Interviewer: The target is an ATP-binding protein from Streptomyces: MTTTVLDQSLSRIGWPGAAAREATRAFLARAARLRAPARDGSMDDVLLVVAELVANAIRHTDGPSSLHLELLDDAVDVCVSDPSPRPPEPRTPRTDGTGGWGWFMIQRLATHIRIRPAAGGGKIICAELPW

The starting nanobody, numbered sequentially like the target, is: EVQLVESGGGLVQPGGSLTLSCAASGFDISSAPMAWYRQAPGKKRELVAGIFGPRLRFYMDSVKGRFTISRDNAKNSVYLQMNSLRAEDTAVYYCAARDFGGSPGGGDPDYWGQGTLVTVSS

The two are predicted to dock like this:
Amino acid sequence: MTTTVLDQSLSRIGWPGAAAREATRAFLARAARLRAPARDGSMDDVLLVVAELVANAIRHTDGPSSLHLELLDDAVDVCVSDPSPRPPEPRTPRTDGTGGWGWFMIQRLATHIRIRPAAGGGKIICAELPW
Amino acid sequence: EVQLVESGGGLVQPGGSLTLSCAASGFDISSAPMAWYRQAPGKKRELVAGIFGPRLRFYMDSVKGRFTISRDNAKNSVYLQMNSLRAEDTAVYYCAARDFGGSPGGGDPDYWGQGTLVTVSS
Repeated sequence: MTTTVLDQSLSRIGWPGAAAREATRAFLARAARLRAPARDGSMDDVLLVVAELVANAIRHTDGPSSLHLELLDDAVDVCVSDPSPRPPEPRTPRTDGTGGWGWFMIQRLATHIRIRPAAGGGKIICAELPW
Repeated sequence: EVQLVESGGGLVQPGGSLTLSCAASGFDISSAPMAWYRQAPGKKRELVAGIFGPRLRFYMDSVKGRFTISRDNAKNSVYLQMNSLRAEDTAVYYCAARDFGGSPGGGDPDYWGQGTLVTVSS
């Protein structure tokens, strides 16, 4: 595995969000040594998006999820697999006291979001964040 | 044990101001999404303002320009400055937080405070 890519399976046993954040922090430290982040707070933005994508995938499925991180020319690409084939609902934060925070944050922080079908069912949600 | 404790509510006249505080314990807020909600009697709880990262803020339309959310990491606290208060702002205000190391909440708050009452009355 090169220092510019991370692939990690996530399990619902324990707290996969904590594991994903730890792995992402280590990846971003390596990425920063190769190329400084685009601006102050870029590492925090990536950590936030990873956490929200992972939490959404785990919340809506009983299946395993996976995390893919890749350092690109001017971005970090974050991909999370979600066994649900249903696309995420784009929405503003809701007034009913639930949901919407995660997708709102991802939409505002990412420069590009794409959703692709996964082999064997489900979907892969990818977000590019400036680096 | 995680606790969010709101304070600063009270009775105020229309046009007045209040500052609400939310002190967190057992939980480091420095990199966590935090928000203020409110609930008037007989109504659904609604998101008023959020601080969702180093740069990202949210305000509901009816409070934009009047309310400001802020964070003091040294005091592990979030604030809601409420200016130009109106009768419609009367509600119990709740602090809420998202803990990325916690349960798979999927964008929902993981922790809630007990609330502080704000009454705007002539």

Designer: Every structure and outcome here is a computed prediction, not a measurement.

Interviewer: Is binding lost with the binder swaps P33V, R55Y and G106S?

Designer: Yes, predicted binding declines. Originally, P33 touches target L48, W101 and M105, R55 forms a salt bridge with target D45, and G106's backbone hydrogen-bonds to target R59. The mutant can't be placed reliably, so the responsible swap is unclear.

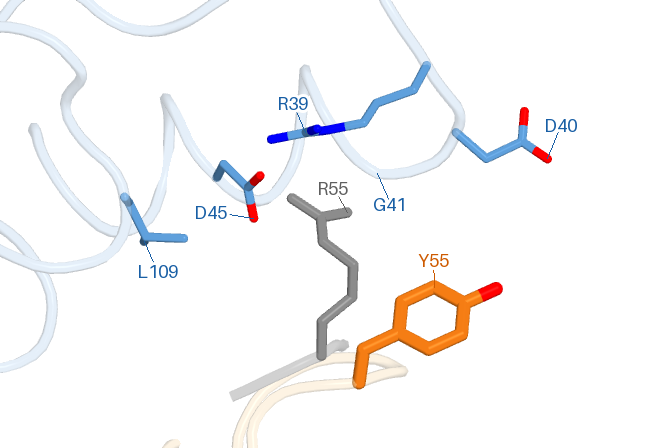
R55Y overlaid on the earlier pose near target R39 and D45, with the old side chain gray, the new one orange and the target blue. Here and below, any dashes link polar atoms that lie close in one sampled model; the discussion ignores those that don't recur across predictions.

Interviewer: Where does R98Y land relative to the working design?

Designer: Below it, as modelled, with no dependable pose. This CDR3 arginine pairs with target E52 and rests against target W101. Tyrosine is uncharged, so losing the salt bridge probably matters.

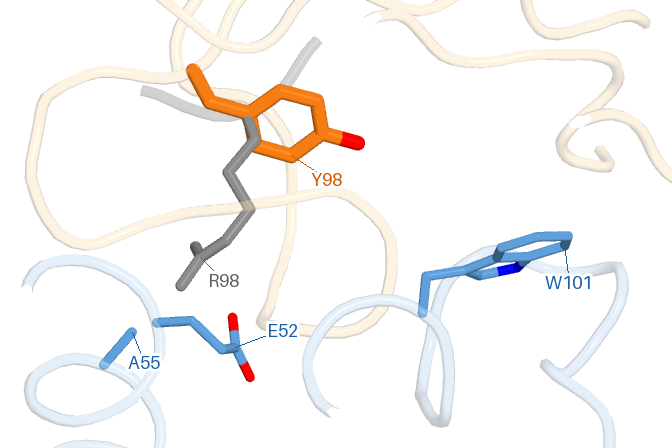
R98Y beside target E52 and W101.

Interviewer: Do R55F, F58N and G102S hurt or help?

Designer: Neither, in the prediction, so they aren't kept. In CDR2, F55 gives up the salt bridge to target D45 but removes a positive charge beside target R39, perhaps an even trade. N58 picks up target F104, while position 102 still only grazes target W15.

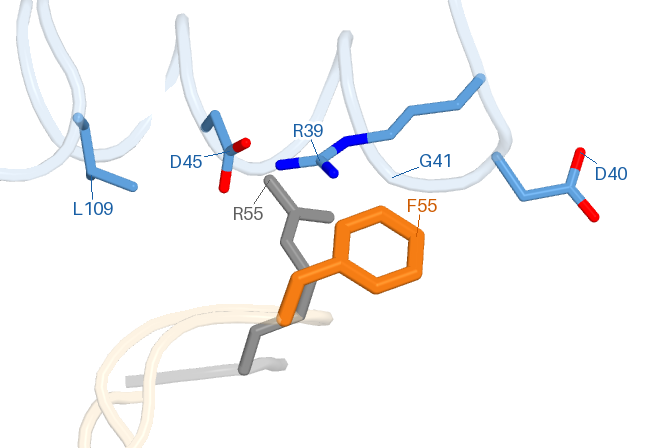
R55F beside target R39 and D45.

Interviewer: Is binding lost with F52M?

Designer: Yes, it's expected to weaken, and the pose becomes uncertain. CDR2's F52 nestles against target W101, F104 and M105. Flexible methionine may fit that hydrophobic patch less well than a flat ring.

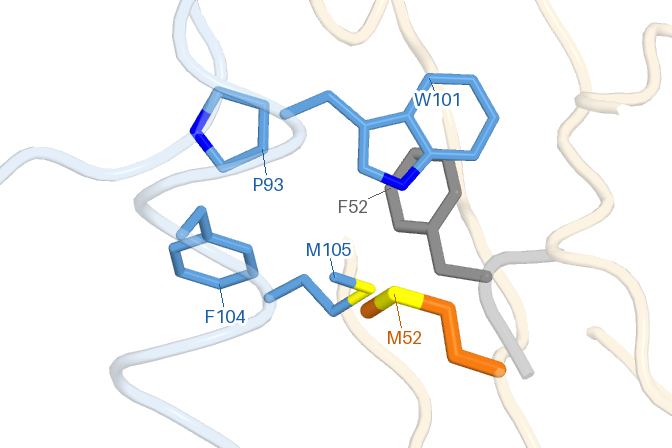
F52M among target W101, F104 and M105.

Interviewer: Where does the P33V and F52Y mutant land?

Designer: On par, as computed, so the starting design stays. The binder shifts, and Y52 hydrogen-bonds to target D45 and meets target L48 and L109. Possibly offsetting that, CDR1's V33 loses target L48, and binder R55 loses its salt bridge.

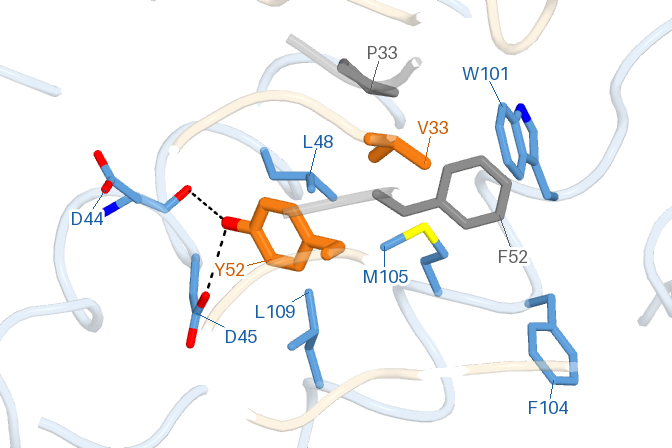
F52Y and P33V near target D45, L48, W101 and M105.

Interviewer: Does P104S hurt or help?

Designer: Neither, by prediction, and it's set aside. The CDR3 proline leans on target I58, which serine hardly reaches, so that contact seems dispensable.

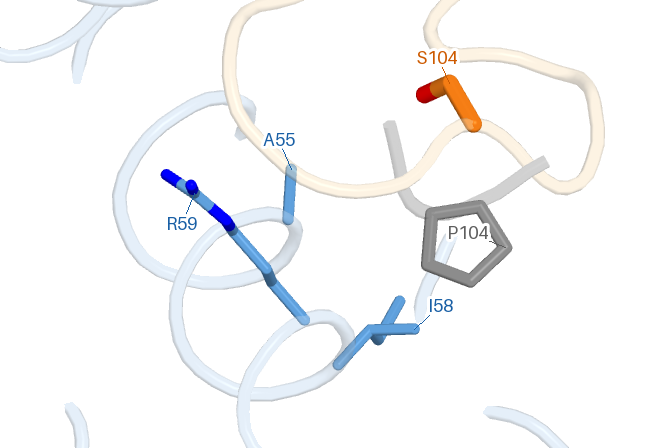
P104S near target I58 and R59.

Interviewer: Is binding lost with F52Y alone?

Designer: No, predicted binding improves, and this becomes the working design. In a shifted pose, the ring keeps target M105 and exchanges target W101 and F104 for L48 and L109. Tyrosine also hydrogen-bonds to target D45 and the backbone of D44 and D45. Its hydroxyl probably suits this border between greasy and acidic surfaces. The comparison also suggests that P33V cancels the benefit in the earlier pair.

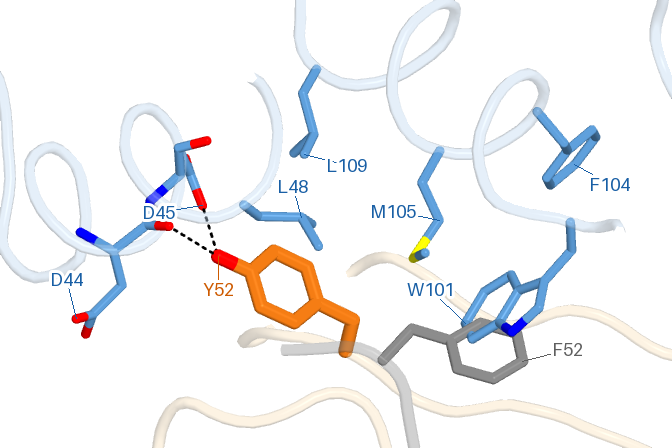
F52Y among target D44, D45, L48, M105 and L109.

Interviewer: Where does Y52N with L56D land?

Designer: Far below the working design in the prediction, with no credible pose. Asparagine lacks the ring and reach behind Y52's contacts. Aspartate puts a charge where L56 lies against target F104, M105 and R108. Either could disrupt CDR2's hydrophobic packing.

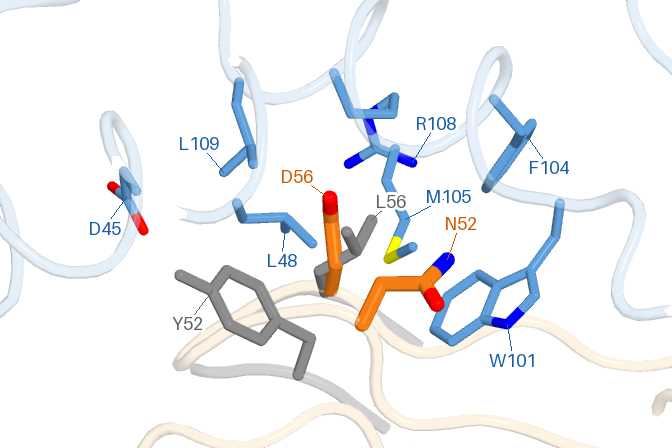
Y52N and L56D overlaid on the earlier pose near target D45, F104, M105 and R108.

Interviewer: Say whether L56I and P104N hurt or help.

Designer: They help modelled binding, and both carry forward. I56 keeps target F104 and R108 and trades target M105 for W101 and L109. Position 104, which now rests on target W15, only brushes it as asparagine. Isoleucine's branching may fit the helix better, but neither swap appears alone.

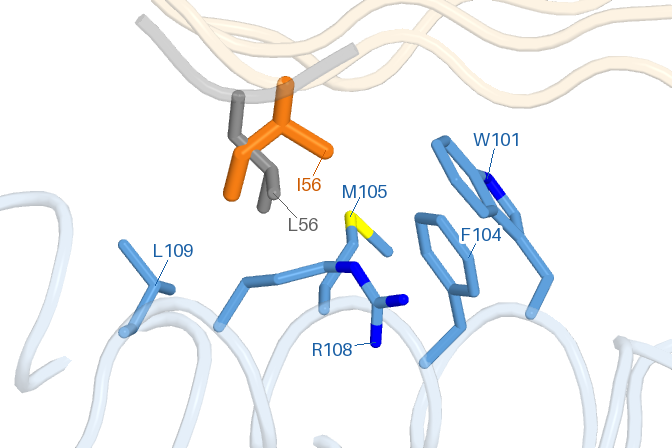
L56I against target W101, F104, R108 and L109.

Interviewer: Is binding lost with D108P and P109I?

Designer: Yes, predicted binding falls sharply, leaving no reliable pose. The contacts don't explain it: binder D108 merely skims target G97 and T98, and binder P109 has no consistent partner. Moving a proline might reshape CDR3.

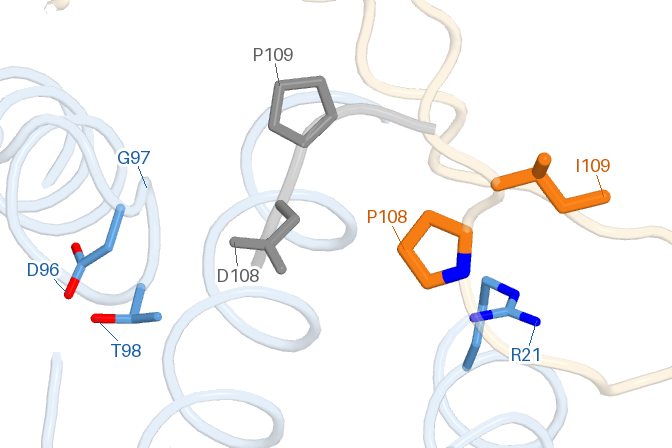
D108P and P109I overlaid on the earlier pose near target G97 and T98.

Interviewer: Where does P33Y with I56L land?

Designer: Far lower, as computed, and its placement is unresolved. P33 sits against target L48 and M105, where tyrosine may be too bulky. Leucine is tolerated at 56 in earlier designs, which points toward P33Y, though giving up isoleucine's packing may contribute.

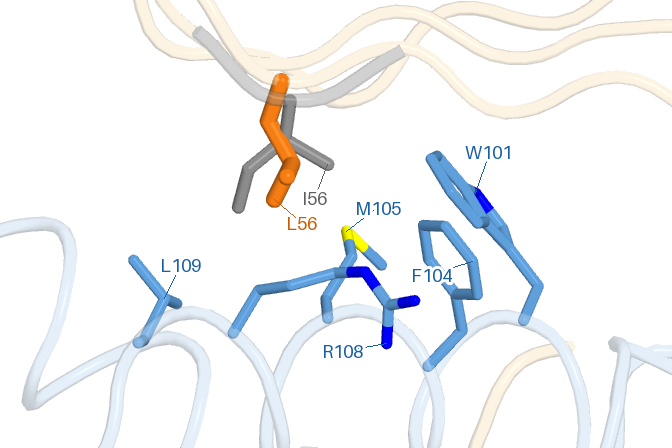
I56L overlaid on the earlier pose near target F104, R108 and L109.

Interviewer: Does F100E hurt or help?

Designer: It hurts predicted binding badly, and no clear pose emerges. CDR3's F100 covers target L48 and A51 while its backbone hydrogen-bonds to target R21. Glutamate probably fails because it brings charge onto a nonpolar patch, close to acidic target E52.

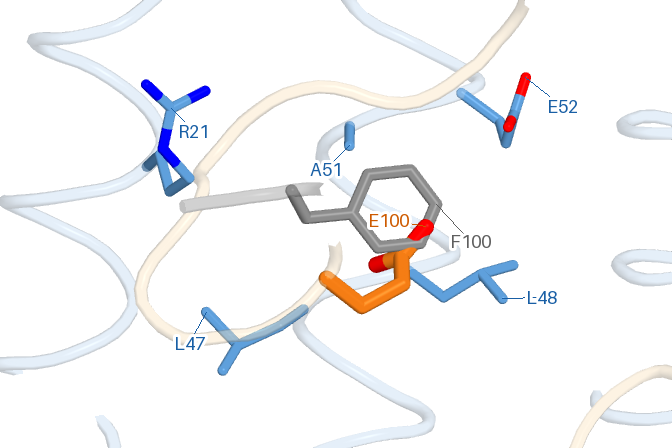
F100E overlaid on the earlier pose near target L48, A51 and E52.

Interviewer: Is binding lost with G50L, G101E and G106D?

Designer: Yes, computed binding drops, despite new contacts. L50 meets target W101, E101 forms salt bridges with target R21 and R25, and D106 lies against target R59. But the pose moves, separating binder L47 and F58 from target W101, and binder I56 from target F104. That lost packing may outweigh the added charge pairs.

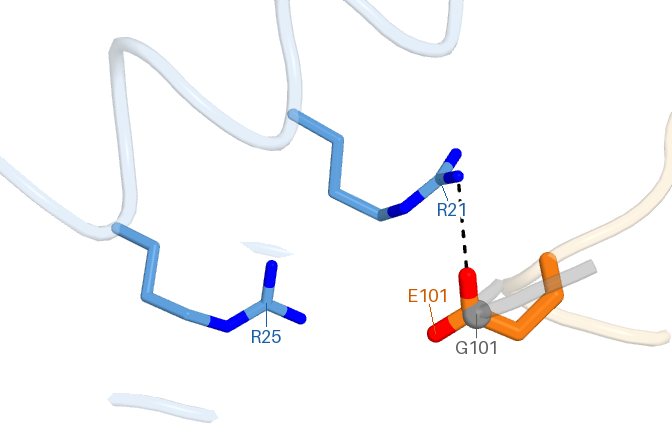
G101E beside target R21 and R25.

Interviewer: Where does the I56L, F58L and G101L mutant land?

Designer: Far below the working design, as modelled, without a trustworthy pose. I56 and F58 both press on target W101 and F104, whereas G101 scarcely reaches target R21. Disturbing both CDR2 contacts is a plausible cause, though the swaps aren't separated.

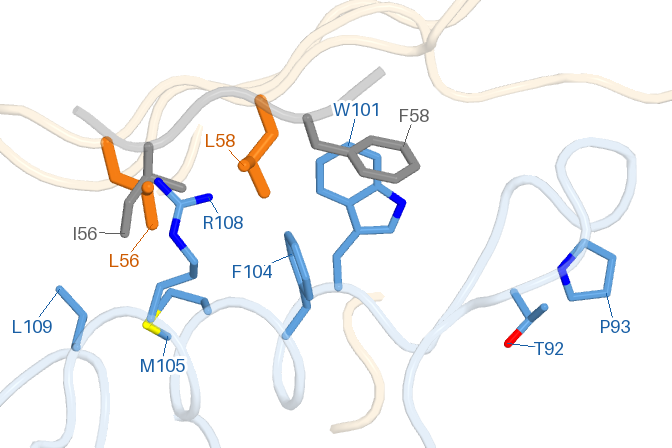
I56L and F58L near target W101, F104 and R108.

Interviewer: Do G53R, G101L and D110Y hurt or help?

Designer: They help predicted binding, and all join the working design. The pose shifts, and three largely idle positions engage. R53 forms a salt bridge with target D45 and hydrogen-bonds to target G41's backbone. L101 settles against target D44 and L47, its backbone bonding to target R25. Y110 rests on target T98 and hydrogen-bonds to target G99's backbone. The credit belongs to the set, though G101L is evidently tolerable here.

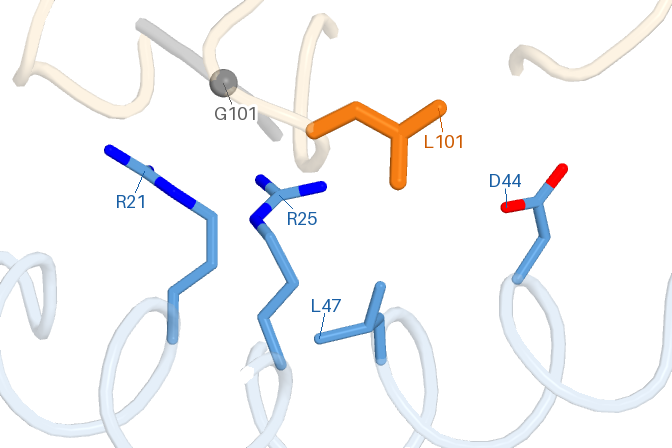
G101L among target R21, R25, D44 and L47.

Interviewer: Is binding lost with I51F, I56Y and G107W?

Designer: Yes, a large loss is predicted, with no settled pose. I51 only grazes target W101, I56 fits against target F104, R108 and L109, and G107's backbone hydrogen-bonds to target R21. Three larger aromatic side chains might crowd the interface or distort the loops.

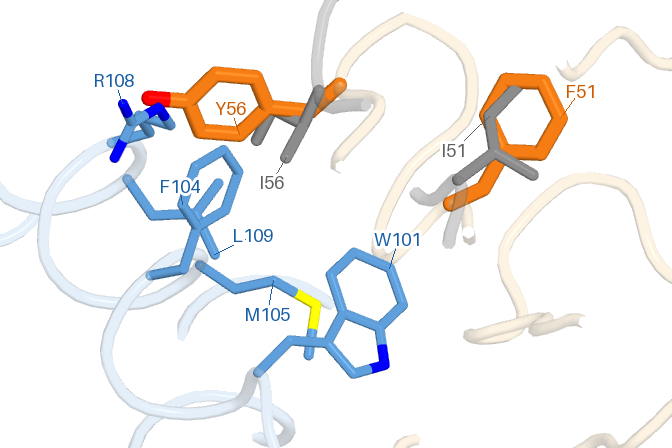
I56Y and I51F overlaid on the earlier pose near target W101, F104 and R108.

Interviewer: Which design is best overall?

Designer: The one carrying F52Y, G53R, L56I, G101L, P104N and D110Y. Its predicted binding is far better than the starting design's, with moderate confidence in the interface. Its sequence is: EVQLVESGGGLVQPGGSLTLSCAASGFDISSAPMAWYRQAPGKKRELVAGIYRPRIRFYMDSVKGRFTISRDNAKNSVYLQMNSLRAEDTAVYYCAARDFLGSNGGGDPYYWGQGTLVTVSS

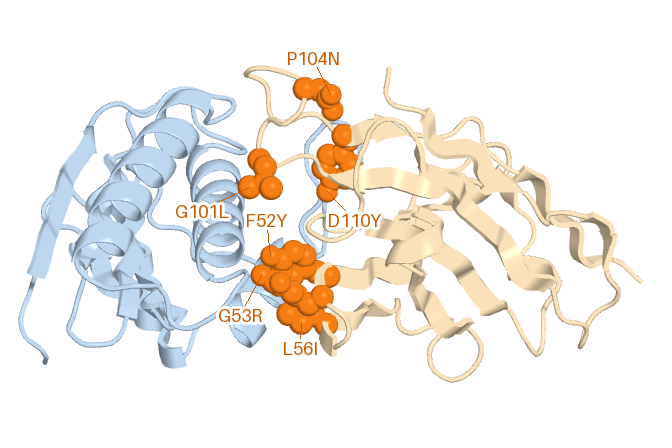
The whole final complex, with the target pale blue, the binder pale orange and side chains changed from the start as orange spheres.

Interviewer: What does this target want from a binder?

Designer: The predictions favor hydrophobic cover over target L47, L48, W101, F104, M105 and L109. On the binder, that means compact proline at 33, isoleucine at 56, and rings at 52 and 100, supported by F58 and L101. Tyrosine does best at 52, probably because it also bonds to target D45.

Around that core, they favor arginine at binder 98 opposite target E52. R53 facing target D45 and Y110 along the target's T98 loop are favored as a group with L101.

They argue against removing the ring at 52, the charge at 98 or the hydrophobic side chain at 100. Combinations that put bulk at 33 or 56, put an acid at 56, or move the binder's proline from 109 to 108 also fare badly. Extra salt bridges seem a poor bargain when they come with lost packing on target W101 and F104.